# Minibinder swaps against an ABM domain-containing protein from Venturiales

Target: MSLDPNSLVYVVAQLKVAPGKLDEVLGGFTEMASKVEAGEPGCLSYQYFYNEKDGELAVFEIYKDMAAVEAHRNSEHFKEATGARSEGLFTEPPKFSILQRKGGFRRF

Starting binder: DDDDEEDARALYLYDAIMNAILAAKFYIRRDFPPDDPEANRRIAILNAIEDRKSRELSAYFRRRHPEYYRQQ

A model of the two together, with the target as the first chain:
Amino acid sequence: MSLDPNSLVYVVAQLKVAPGKLDEVLGGFTEMASKVEAGEPGCLSYQYFYNEKDGELAVFEIYKDMAAVEAHRNSEHFKEATGARSEGLFTEPPKFSILQRKGGFRRF
Amino acid sequence: DDDDEEDARALYLYDAIMNAILAAKFYIRRDFPPDDPEANRRIAILNAIEDRKSRELSAYFRRRHPEYYRQQ
């Protein structure tokens, strides 16, 4: 049974990785993605991307509904990742945007 | 349509509040030593506000889109 893409909830996060901290940041996202995959069945996709020129890491997240977003934001692994363990890893506060799909297509 | 605009406004307000909370927590952690009791107290207050706002948004969507929440 396929989900209607227009009924899903999309989140984009943007983070500026501090110089010399990329490997530690990626290790943290490896752990986060593993815990989300194991513990959050309402999270349908959790991927992170990096732009070397700008030092920017982008996270693209897809949830079945807002209840799933709430579960993610209340999880221990989210609170740990956004808490003290993030100290010194980024040069700016992270930004999160909850988005509504307005169109487009996906071949895969 | 009015339903789409109302949903967009609720999401925009939630994002603005959450980003402000995340920024506040970021600067508290930058400006205080690790495990500082006052910093931890302020973070706990911000976390409680964050949890309340998330529940308010969920309540909004439960009211507007109850079908999202029926497969208990």
């Amino acid at each position: 049974m396929s989900l209607d893409p227009n009924s899903l909830v999309y989140v984009v996060a943007q983070l500026k990785v501090a110089p010399g901290k990329l490997d530690e940041v990626l290790g943290g996202f490896t752990e986060m993605a593993s815990k989300v995959e194991a513990g959050e069945p309402g999270c349908l996709s959790y991927q992170y991307f990096y732009n070397e020129k700008d030092g920017e890491l982008a996270v693209f997240e897809i949830y079945k509904d807002m209840a799933a977003v709430e579960a993610h934001r209340n999880s221990e692994h989210f609170k740990e990742a956004t808490g003290a363990r993030s100290e010194g890893l980024f040069t700016e506060p992270p930004k999160f945007s909850i988005l509504q799909r307005k169109g487009g297509f996906r071949r895969f | 349509d009015d339903d789409d605009e109302e949903d967009a406004r609720a999401l925009y307000l939630y994002d603005a509040i959450m980003n402000a909370i995340l920024a506040a927590k970021f600067y508290i952690r930058r400006d205080f030593p690790p495990d500082d009791p006052e910093a931890n107290r302020r973070i706990a207050i911000l976390n409680a506000i964050e949890d309340r706002k998330s529940r308010e948004l969920s309540a909004y969507f439960r009211r507007r889109h109850p079908e999202y929440y029926r497969q208990q």

Every structure and binding outcome described here is a computational prediction, not a measurement.

## Binder helix 2 and the trailing loop

Given E50Q in helix 2, the design is expected to equal the incumbent, here the starting binder, in binding the target. Binder E50 only grazes target F78, whereas the neutral Q50 hydrogen-bonds to the backbone of target R73. The new bond brings no evident advantage, and the swap is dropped.

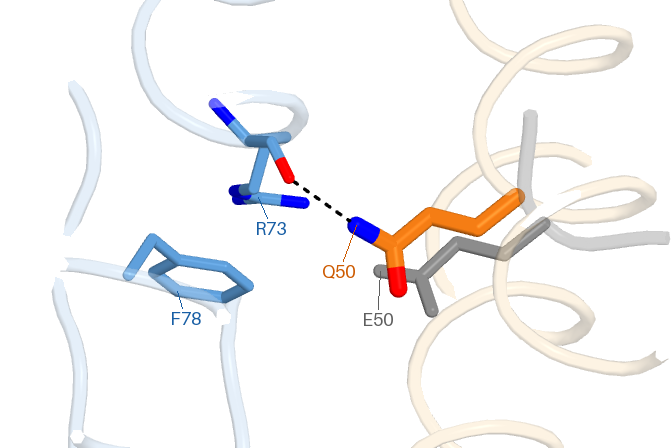
Binder swap E50Q near target R73 and F78, with the old side chain in gray, the new one in orange and target residues in blue. The close-ups each come from a single predicted structure, whose polar contacts are dashed; the discussion ignores those that don't recur across predictions.

With Y68L in the loop, the design likely ranks alongside the incumbent as a binder. The tyrosine rests against target D65, which the smaller leucine hardly reaches. That contact seems dispensable in this background, but the swap offers no gain and Y68 stays.

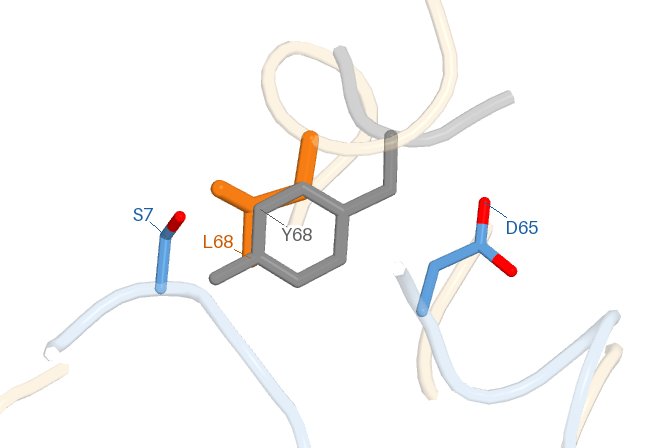
Binder swap Y68L, with target S7 and D65.

## The target's strand and the binder's two helices

If N19P is introduced into helix 1, binding is predicted to weaken. Binder N19 lies against target F96 and hydrogen-bonds to its backbone, while the proline variant cannot be placed on the target with confidence. Proline lacks the side-chain amide for that bond and tends to distort helices, and either could contribute.

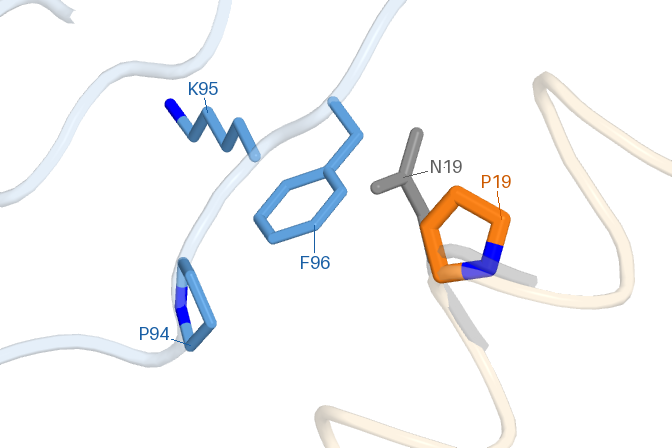
Binder swap N19P, with target P94, K95 and F96.

Per the model, binding after R52I in helix 2 moves neither up nor down. Neither the arginine nor the isoleucine keeps a lasting contact with the target, which probably explains why trading a charge for a hydrocarbon matters so little. R52 is retained.

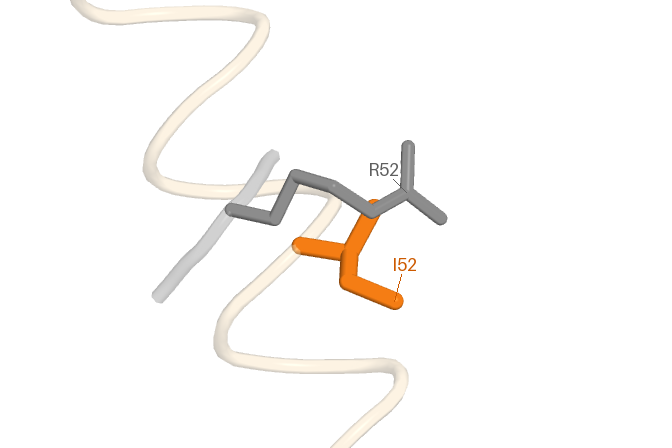
Binder swap R52I, with no target residue close enough to be drawn.

Given D15N in helix 1, the design is expected to surpass the incumbent by a wide margin. Binder D15 sits against target S97 and I98 and hydrogen-bonds to the I98 backbone. N15 keeps that bond and the S97 contact, though it no longer packs against I98.

Since no contact is added, the likely explanation is chemical. A carboxylate is costly to shield from water and can only accept hydrogen bonds. A neutral amide of similar size can both donate and accept, which suits the NH and carbonyl groups along a strand's edge. The D15N design becomes the incumbent.

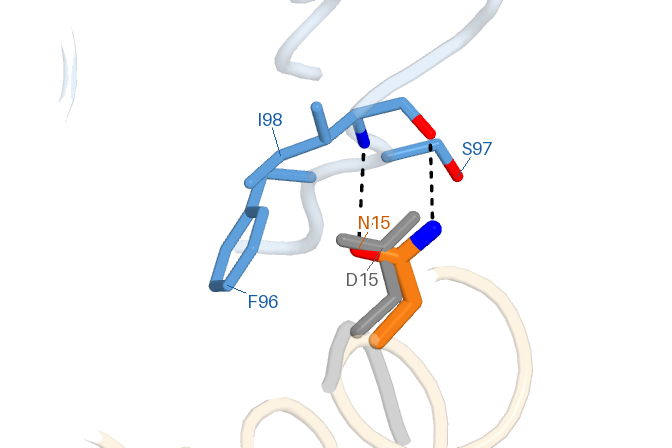
Binder swap D15N, with target F96, S97 and I98.

With L57F in helix 2, the design likely ranks below the incumbent. The leucine only brushes target M66, and the phenylalanine packs against it. Binder R29 also gains a hydrogen bond to the backbone of target T82, but binder L11 loses its hold on M66. The larger ring may therefore displace a useful contact in making its own.

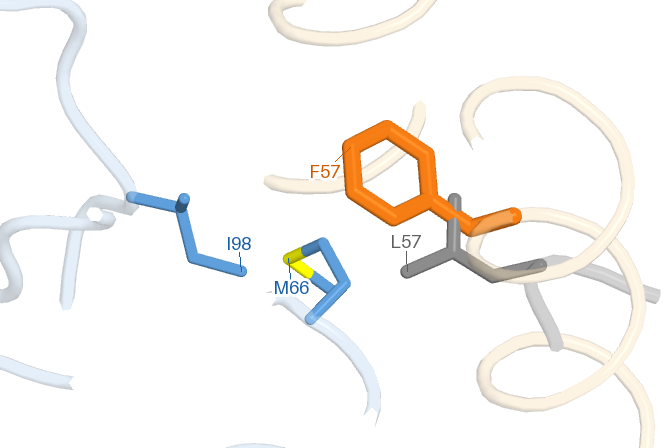
Binder swap L57F, with target M66 and I98.

If A23P is introduced into helix 1, predicted binding weakens sharply. Both residues contact target P93, but the binder shifts on the target. Binder Y14 leaves target F96 for V69 and R73, binder M18 also meets R73, and binder L11 loses target M66 and Q100. Proline has no backbone NH to maintain the helix, so a distortion plausibly spreads well beyond the swap.

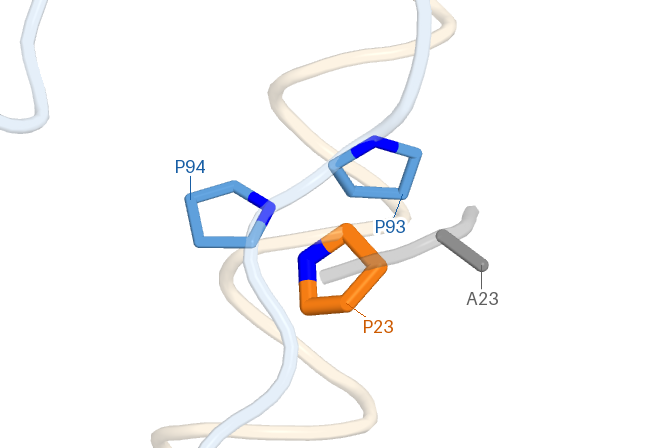
Binder swap A23P, with target P93 and P94.

## Along binder helix 1

Per the model, D4E leaves binding about where it stands in the incumbent. Binder D4 makes glancing contact with target Q100, and the longer glutamate forms a salt bridge with target K102. Water may compete well for such a peripheral charge pair, leaving little net benefit. The swap is not kept.

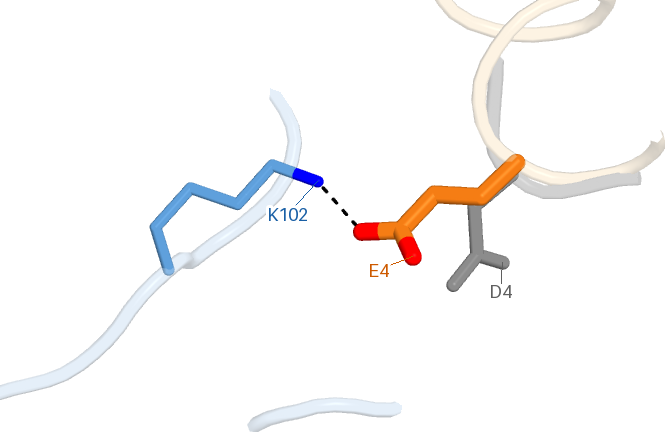
Binder swap D4E, with target K102.

Given R29L, the design is expected to match the incumbent. The arginine skims target E87, whereas the leucine settles against target G83 and A84. Binder L22 and K25 gain contacts with target T82, as does binder N47 with target K79. Meanwhile, binder L11 loses target M66 and binder Y68 loses target D65. Gains at one end of the interface appear to offset losses at the other, and R29 stays.

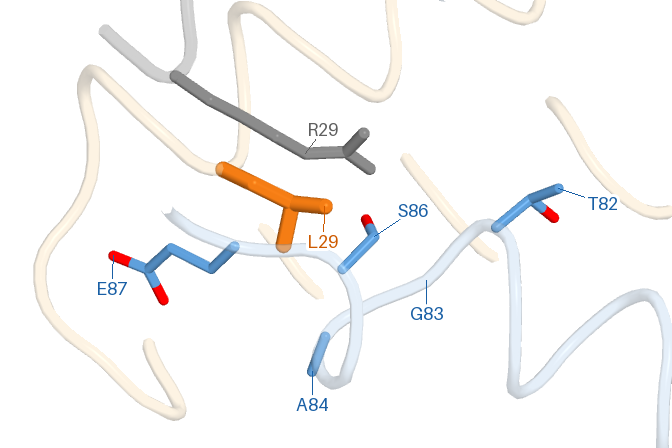
Binder swap R29L, with target T82, G83, A84, S86 and E87.

With F26H, the design likely ranks below the incumbent. The phenylalanine spans the target loop formed by F90, T91, E92 and P93, while histidine reaches only E92 and P93. Binder Y14 and M18 also lose target F96, and binder N15 moves its backbone hydrogen bond from target I98 to F96, while packing against I98. A smaller, more polar ring seems to cover this loop less well.

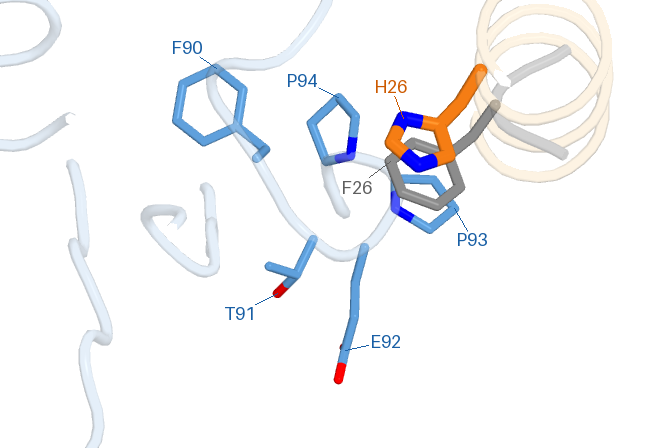
Binder swap F26H, with target F90, T91, E92, P93 and P94.

## Polar and aromatic side chains across the interface

If R62Y is introduced into helix 2, binding is expected to weaken. The arginine lies just within reach of target E70, the tyrosine finds no stable partner, and binder L11 loses target M66. Removing a positive charge near E70 may matter, although so faint a contact explains the result only in part.

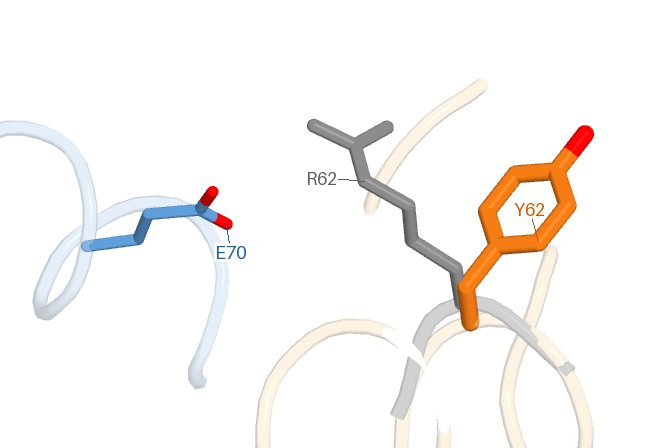
Binder swap R62Y, with target E70.

Per the model, binding after N19K in helix 1 moves downward. In the incumbent, N19 contacts target K95 and hydrogen-bonds to the F96 backbone, but the lysine holds neither interaction. It is longer, more flexible and of the same charge as K95. Together with N19P, this suggests that the short amide and its backbone bond are important here.

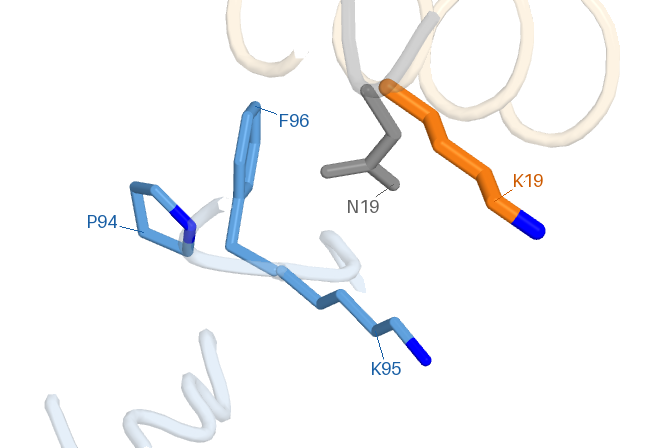
Binder swap N19K, with target P94, K95 and F96.

Given Y68L, this time in the D15N background, the design is expected to fall short of the incumbent. The tyrosine again lies against target D65, and the leucine now has no persistent target contact. The same swap is neutral in the starting binder, so the value of this ring appears to depend on the rest of the interface.

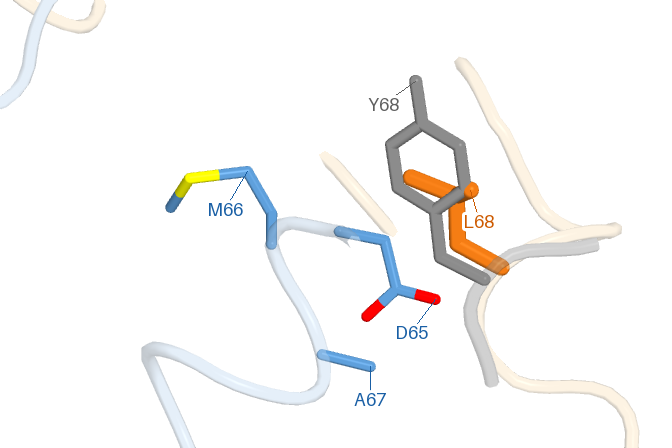
Binder swap Y68L, with target D65, M66 and A67.

With F26I in helix 1, the design likely ranks far below the incumbent. Where phenylalanine covers target F90 through P93, isoleucine yields no reliable bound arrangement, so its contacts cannot be read. Considered alongside F26H, the result suggests that neither a ring nor hydrophobicity alone is enough, and that this loop favors a broad, flat, nonpolar side chain.

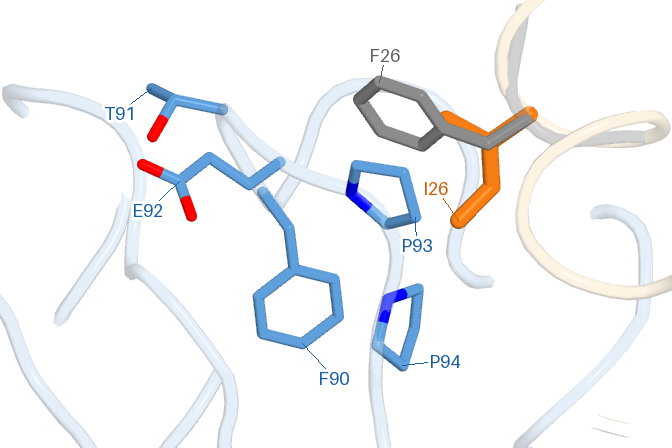
Binder swap F26I, with the variant laid onto the earlier design's pose beside target F90, T91, E92, P93 and P94.

If Y14H is introduced into helix 1, predicted binding weakens. The tyrosine lies against target F96 and I98, while histidine keeps no consistent contact. Binder N15 switches its backbone bond from target I98 to F96 and packs against I98, binder N19 packs against F96, and binder L11 loses target Q100. These adjustments apparently fail to compensate for losing the larger ring beside two hydrophobic residues.

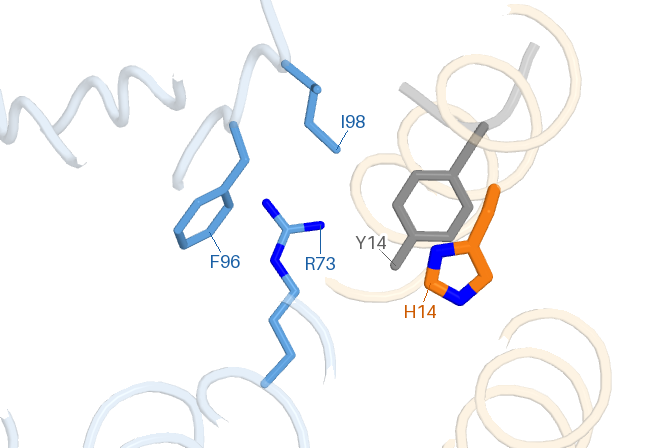
Binder swap Y14H, with target R73, F96 and I98.

## Binder helix 2 and the target's helical surface

Per the model, binding after E50Y moves upward. In the incumbent, E50 has no lasting target contact, whereas Y50 hydrogen-bonds to the backbone of target R73. Helix 1 also resettles, with binder N15 bonding to the target F96 backbone and packing against I98, and binder L22 meeting target P94. Binder L11, Y14 and N15 give up packing against target Q100, F96 and S97, respectively.

E50Q also bonds to the R73 backbone, yet is neutral in the starting binder, so the bond alone may not explain the gain. Tyrosine's reach and rigidity, or the presence of N15, could make the difference. E50Y is carried forward with D15N as the new incumbent.

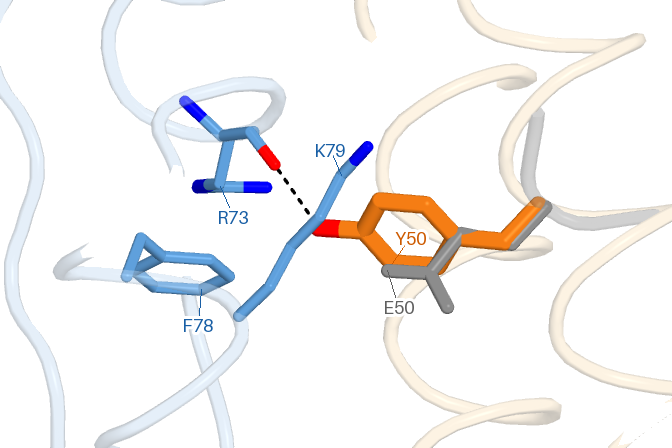
Binder swap E50Y, with the old binder laid onto the new pose beside target R73, F78 and K79.

Given S54M, the design is expected to bind less well than the incumbent. The serine hydrogen-bonds to target E70, whereas methionine merely rests against it. Replacing a hydroxyl with a bulky nonpolar group probably deprives the carboxylate of a suitable partner, and S54 is retained.

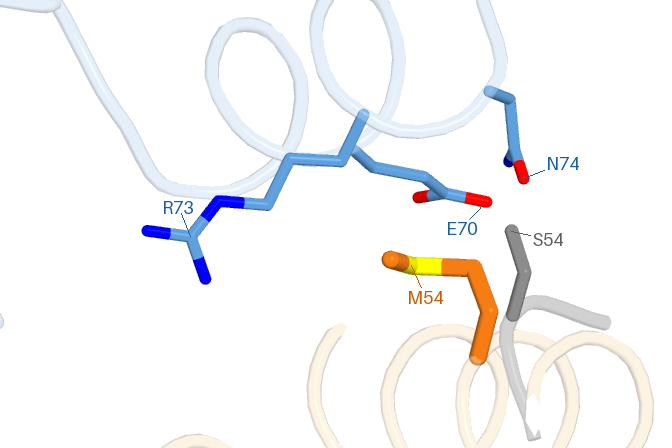
Binder swap S54M, with target E70, R73 and N74.

## What the predictions favor

The best design overall carries D15N and E50Y. It is predicted to bind far better than the starting binder, and its interface is modelled with confidence.

Final binder: DDDDEEDARALYLYNAIMNAILAAKFYIRRDFPPDDPEANRRIAILNAIYDRKSRELSAYFRRRHPEYYRQQ

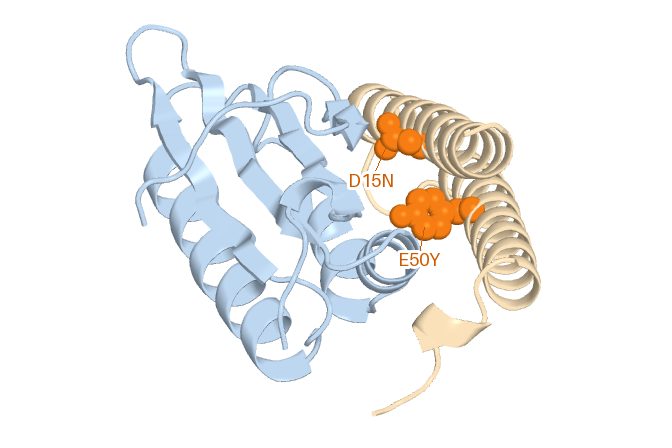
The final complex, with the target in pale blue, the binder in pale orange and the side chains that differ from the start as orange spheres.

Along the target's strand, the predictions favor short, neutral amides at binder positions 15 and 19. Both hydrogen-bond to the target F96 backbone in the final model, where N15 also bonds to target R73. Around them, binder L11 and L22 supply nonpolar packing against target M66, I98, P94 and F96. Tyrosine is preferred to histidine at position 14, and ends up against target R73. The target loop from F90 to P93 favors phenylalanine at binder position 26, with A23 fitting beside it on P93.

On the target's helices, the favored partners are binder Y50 for the R73 backbone and the small hydroxyl of binder S54 for E70. Binder L57, R62 and Y68 are best retained in the D15N background. The salt bridge from binder D51 to target K79 is modelled but untested, while positions 4, 29 and 52 tolerate the swaps tried without gain.

The predictions argue against proline within helix 1, aspartate at binder position 15, lysine at 19, smaller side chains at 14 and 26, and added bulk at 54 and 57. An extra contact is no guarantee of better predicted binding, particularly when it comes at the expense of another.